Q: What surface does the binder cover? The target is a DUF488 domain-containing protein from a candidate division WOR-3 bacterium, and the binder is a nanobody.

Target: MLKLIYTLGTGTRGIDNFLKIIKNFHIETVVDVRRFPTSKIEDFKKERLLLRCLKEGIEYIHLGDELGGYRKGGYEKWTKSDAFKSGIDKVAKIANNKIVCIICAETLPWKCHRRFIGKKLLTMGYRVIHIIDEKHTWVPKNESSKQMAFK

Starting nanobody: QVQLVESGGGVVQPGRSLRLSCAASGSSSIAILIGWYRQAPGKQRELVASIRVGNGRTNYADSVKGRFTISRDNSKNTMYLQMNSLKPEDTAVYYCYAKVLILITPGFFELYDYWGQGTQVTVSS

Predicted complex (target, then binder):
Amino acid sequence: MLKLIYTLGTGTRGIDNFLKIIKNFHIETVVDVRRFPTSKIEDFKKERLLLRCLKEGIEYIHLGDELGGYRKGGYEKWTKSDAFKSGIDKVAKIANNKIVCIICAETLPWKCHRRFIGKKLLTMGYRVIHIIDEKHTWVPKNESSKQMAFK
Amino acid sequence: QVQLVESGGGVVQPGRSLRLSCAASGSSSIAILIGWYRQAPGKQRELVASIRVGNGRTNYADSVKGRFTISRDNSKNTMYLQMNSLKPEDTAVYYCYAKVLILITPGFFELYDYWGQGTQVTVSS
């Protein structure tokens, strides 16, 4: 049973474009892994983003304490912490029943701490899909599918 | 490119059952959402049933809940719609639908919508 987890960077896009992407991928829960969930864009501040998601029927959960970036000694070291493991378990529990998208600020997944979150989820048997924009995604090496539709 | 081919439509009496099939073929892909839509004459196309492929969760139109069941057989790359207790108001062309990520170059996928050609279901005395 291979479950899908998405990631998405807020980047410089507006909230309407963000929500269009979220709906287009049929995402049900947004998990915000920004250590400090603030933004120059008002709608991406934690409370505003929560309300905008709720208005669209999308659940919002902040796991910045567990999974946020900006860690002393680097994020790779942080992935060994109890807090990180707890955050991953929370994501996995949600993903068993809901389509989850992990969000952070950086547009490109390979420039963001979410790549380490993605790697951990891959080892747990999830397929991780990094959304770039409305039409384009990146799937990590070894998870590129050559299967036909429905599989 | 993905191709979707429906089968199993026909004419049946009210209260009877039909099973629709949709076979998929084509390029390397990851399905996001698969499902069935229908369109009656003079009406807009409407969702009947869908599966979120990422977790298998199904969704049904209120008008078919308890009567229709969507399922899939990953080994045959085929999706099904079991339609029980059919009513005249179920008369429509039924379309197979898939929202799919298509592999463009290693690691990179693009999102597309694909539709089958449709199969007629007619429920009448």

A: It covers a helix end, neighboring strands and loops, and the target's C-terminal tail. Numbering is sequential along each chain, not an antibody scheme. All structures and binding effects here are model predictions, not experimental findings. Each step mutates the incumbent, the best design so far.

Q: Which direction does binding move with the nanobody mutations Lys99→Tyr, Phe108→His and Phe109→Asn?

A: Sharply downward, the prediction says, with no reliable pose. In the incumbent's CDR3, Lys99 hydrogen-bonds to target Asn24 and His26, while the phenylalanines rest against target Trp138, Val139 and Ser144. Any of the three mutations could be responsible.

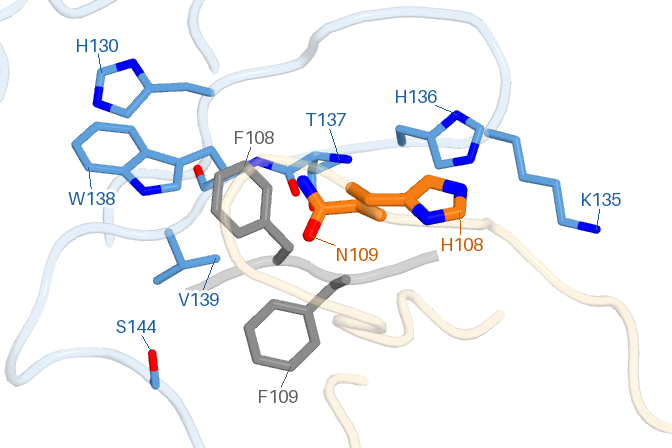
Phe108→His and Phe109→Asn overlaid on the earlier pose near target Thr137, Trp138 and Val139, with old side chains gray, new ones orange and target residues blue. In every panel, a dashed line is a polar contact in that particular model; the description keeps to bonds found in a majority of the models.

Q: Explain what Phe108→Ile alone does to binding.

A: It leaves predicted binding about unchanged. Isoleucine lies against target Trp138 as phenylalanine does, so an aromatic ring seems unnecessary. The starting design stays.

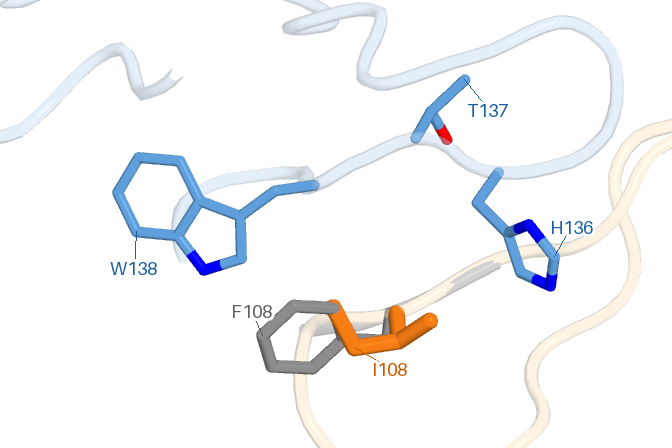
Phe108→Ile beside target Trp138.

Q: In what direction, if any, would Ser28→His, Ile30→Tyr and Arg52→His move binding?

A: Predicted binding stays put, so none is kept. In CDR1, His28 gives up serine's contact with target Lys146, while Tyr30 still meets target Arg127. In CDR2, His52 keeps target Ile99 and trades target Glu28 for His26. The contacts mostly get reshuffled.

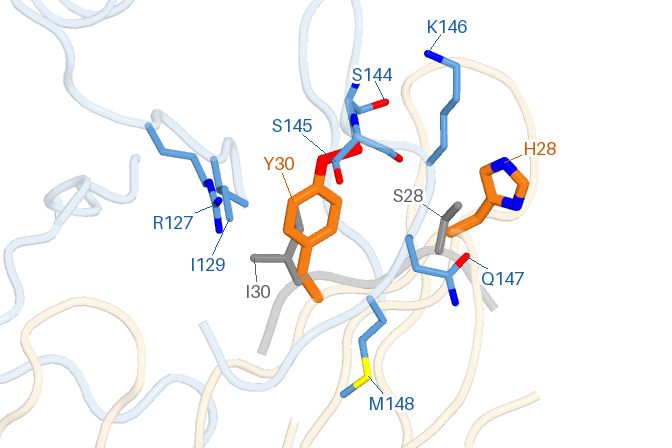
Ser28→His and Ile30→Tyr near target Arg127, Lys146 and Gln147.

Q: What's the binding verdict on Ile34→Leu, Gly54→Val and Lys99→Phe?

A: Unfavorable: much weaker predicted binding, and no trustworthy pose. The incumbent's Ile34 contacts target Phe150, and its Gly54 makes a backbone hydrogen bond with target Leu4. Both steps placing a ring at nanobody position 99 lose the pose, suggesting lysine's hydrogen bonds matter, though neither isolates it.

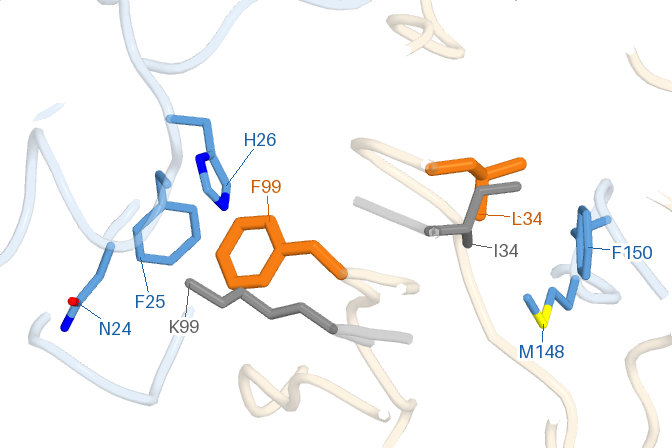
Lys99→Phe and Ile34→Leu with target Asn24, His26 and Phe150.

Q: Which way does binding move with Ser29→Trp, Leu101→Thr and Leu103→Thr?

A: Downward, as modelled. Trp29 leans on target Ala149 but loses serine's hydrogen bonds to the tail backbone. Thr101 only grazes target Thr137, whereas leucine fits against both it and Ile129. Either loss could matter; nanobody position 103 makes no steady contact either way.

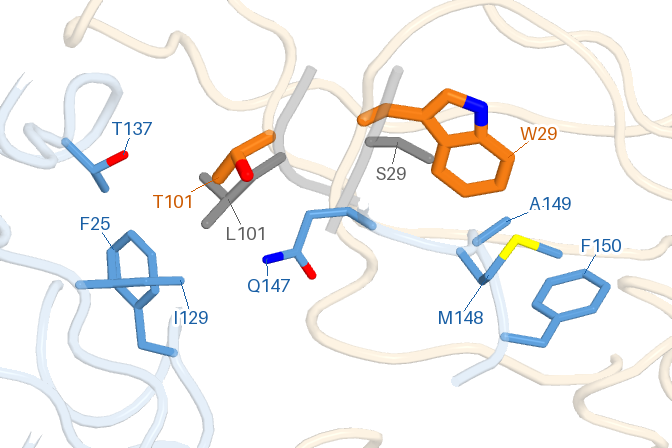
Ser29→Trp and Leu101→Thr near target Ile129, Thr137 and Ala149.

Q: Explain what Ser28→Ile, Phe109→Trp and Glu110→Arg do to binding.

A: They enhance predicted binding, and this becomes the incumbent. Trp109 retains the backbone pairing with target Thr137, adds another hydrogen bond there and still covers target Val139. Arg110 keeps a hydrogen bond to target His136 and also lies along target Lys135. Ile28 only brushes the tail. The CDR3 contacts are a plausible explanation, but credit cannot be divided.

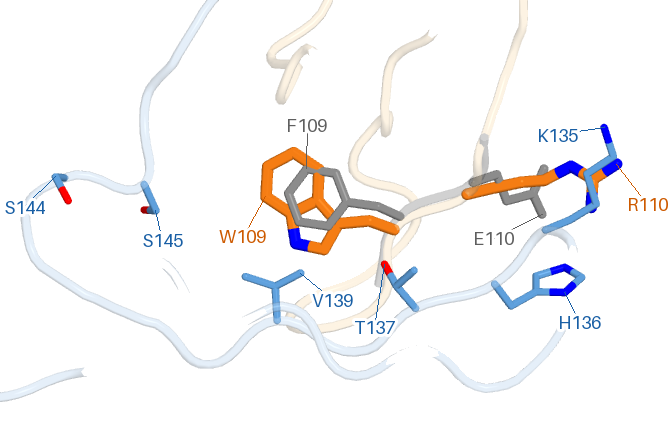
Phe109→Trp and Glu110→Arg along target Lys135, His136, Thr137 and Val139.

Q: Where, if anywhere, would Gly54→Pro move binding?

A: Upward in the prediction, so proline is carried forward. The incumbent's glycine hardly reaches target Leu4 and Ile99; proline nestles against both, and nanobody Arg52 gains a salt bridge to target Glu28. The ring probably supplies missing hydrophobic surface and may stiffen CDR2.

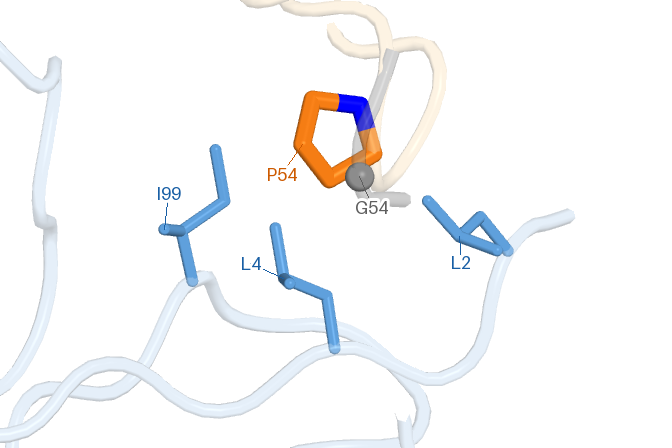
Gly54→Pro beside target Leu4 and Ile99.

Q: What's the verdict on Ile30→Gln?

A: Indifferent: no real change in predicted binding, so isoleucine stays. Glutamine leaves target Arg127 and the pose shifts. Some contacts with target Phe150 and Glu28 disappear, perhaps offset by new ones with target His26 and Met148.

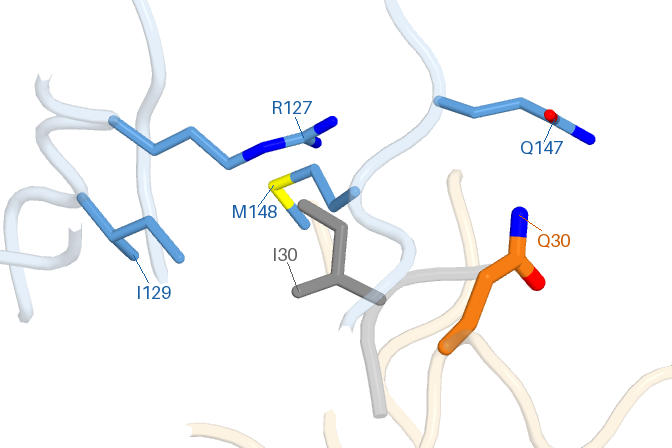
Ile30→Gln near target Arg127 and Met148.

Q: Which direction does binding take with Ala31→Gly, Arg52→Lys and Leu103→Pro?

A: Upward, by the prediction, making a new incumbent. Lys52 preserves arginine's salt bridge to target Glu28 and its contacts with target His26 and Ile99. Gly31 skims the tail as alanine does, and Pro103 has no steady partner. These contacts don't explain the gain, though elsewhere nanobody Ser29 recovers a hydrogen bond to target Ala149 and nanobody Leu101 reaches target Phe25.

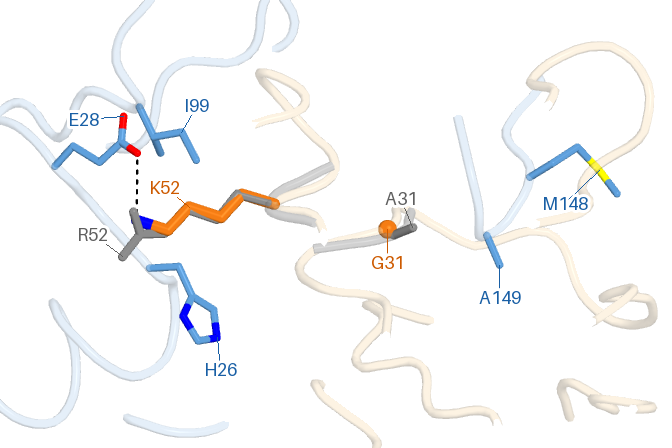
Arg52→Lys and Ala31→Gly with target His26, Glu28, Ile99 and Ala149.

Q: Explain what Lys52→Asp, Val100→Met and Phe108→Tyr do to binding.

A: They severely impair predicted binding. Asp52 replaces the salt bridge with a negative charge beside target Glu28, making repulsion the likeliest cause. Met100 extends from target Ala149 to Phe150, and Tyr108 touches target His136 as well as Trp138, but the combination is dropped.

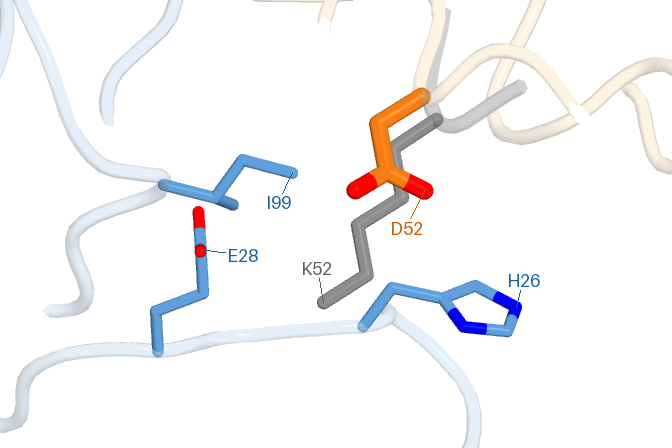
Lys52→Asp beside target His26, Glu28 and Ile99.

Q: In what direction, if any, would Asn55→Trp move binding?

A: Downward, as computed, so asparagine stays. It hydrogen-bonds to target Glu28 and the backbone of target Asn97. Tryptophan spreads over target Met1, Leu4, Asn97, Lys98 and Ile99 and bonds to the target's Asn96 backbone, but forfeits both original bonds, while nanobody Pro54 slips off target Ile99. Extra bulk apparently cannot replace that polar fit.

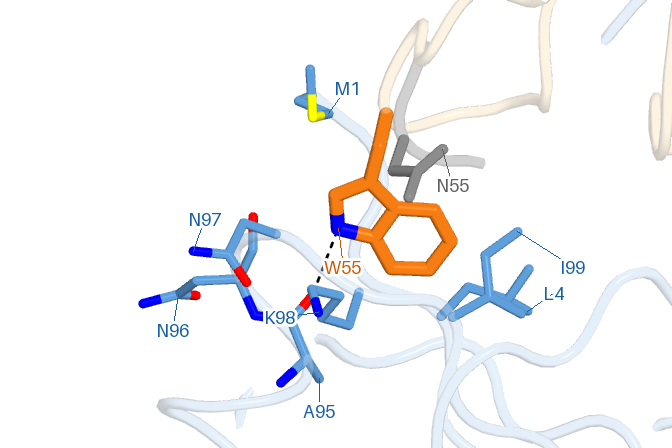
Asn55→Trp near target Met1, Leu4, Asn97 and Ile99.

Q: What's the binding verdict on Phe108→Tyr by itself?

A: Indifferent: predicted binding holds level, and phenylalanine stays. Tyrosine exchanges contact with target Trp138 for packing and a hydrogen bond at target His136. This suggests it is not what sinks the combination containing Asp52.

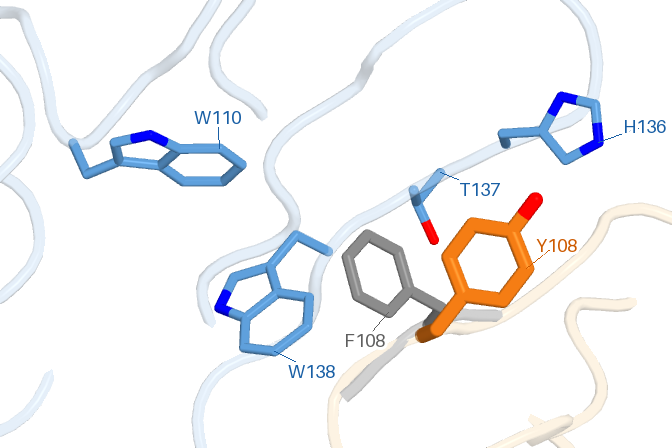
Phe108→Tyr with target His136 and Trp138.

Q: Which direction does binding move with Ile28→Ser, Pro54→Gly and Trp109→Phe?

A: Downward in the model, so these reversions are discarded. Ser28 loosens the contact with target Gln147, and Gly54 withdraws from target Leu4 and Ile99. Phe109 keeps tryptophan's contacts with target Thr137 and Val139. Losing proline is the best-supported explanation, since it helps on its own.

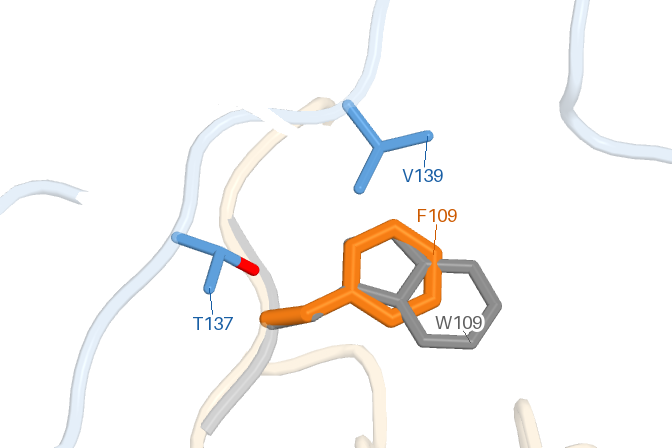
Trp109→Phe beside target Thr137 and Val139.

Q: Explain what Ile28→Thr, Leu33→Gly and Lys99→Arg do to binding.

A: They leave predicted binding essentially unchanged, and the incumbent stands. Thr28 and Gly33 mostly lose contact with target Gln147 and His26, respectively. Arg99 drops the bond to target His26 but keeps those to target Asn24, so a long, positive hydrogen-bond donor seems to suffice.

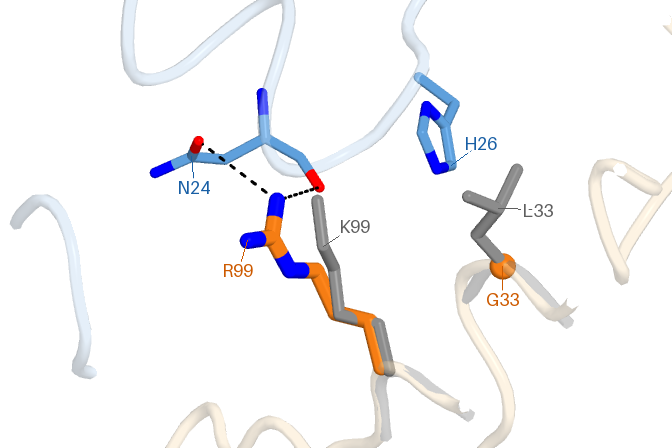
Lys99→Arg and Leu33→Gly beside target Asn24 and His26.

Q: Where, if anywhere, would Ile28→Gly, Gly31→Trp and Arg57→Ser move binding?

A: Nowhere much, the prediction says, so they are not adopted. Gly28 leaves the target, while Trp31 reaches target Phe150. Ser57 surrenders arginine's salt bridge to target Glu28 and hydrogen bond to target Asn97, but removes a positive charge near target Lys98. Gains and losses may cancel.

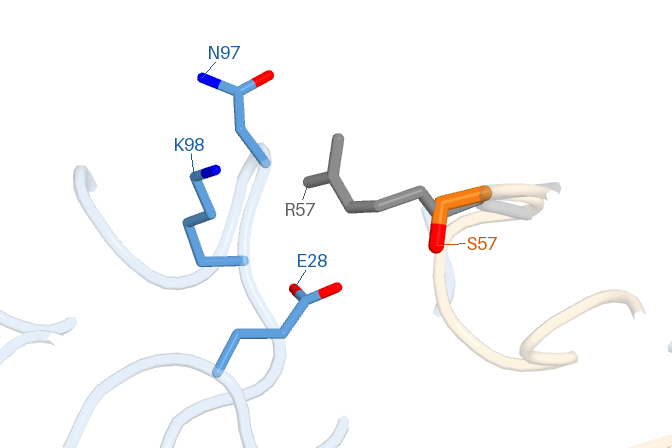
Arg57→Ser near target Glu28, Asn97 and Lys98.

Q: Which design comes out best?

A: The one carrying Ser28→Ile, Ala31→Gly, Arg52→Lys, Gly54→Pro, Leu103→Pro, Phe109→Trp and Glu110→Arg. It is predicted to bind far better than the start, with a confidently modelled interface.

Final nanobody: QVQLVESGGGVVQPGRSLRLSCAASGSISIGILIGWYRQAPGKQRELVASIKVPNGRTNYADSVKGRFTISRDNSKNTMYLQMNSLKPEDTAVYYCYAKVLIPITPGFWRLYDYWGQGTQVTVSS

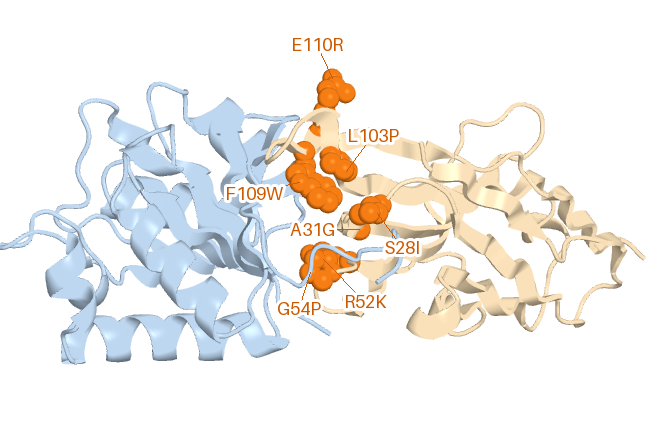
The final complex, with the target pale blue, the nanobody pale orange and side chains differing from the start as orange spheres.

Q: What does this target want from a binder?

A: In CDR2, the predictions favor proline at 54 against target Leu4 and Ile99, asparagine at 55, and a positive residue at 52 facing target Glu28. In CDR3, they favor lysine or arginine at 99 for target Asn24, leucine at 101 against target Phe25 and Ile129, and backbone pairing with target Lys135, Thr137 and Val139, with an aromatic at 109 and arginine at 110. Along the tail, nanobody Ser29 bonds to the backbone, while nanobody Leu4, Ala24, Ile34 and Met79 surround target Phe150. Nanobody positions 28, 30 and 108 appear tolerant.

The predictions argue against tryptophan at nanobody position 55. On evidence from combined mutations only, they also disfavor a negative charge at 52, aromatic rings at 99, and pairing a bulky residue at 29 with a small polar one at 101.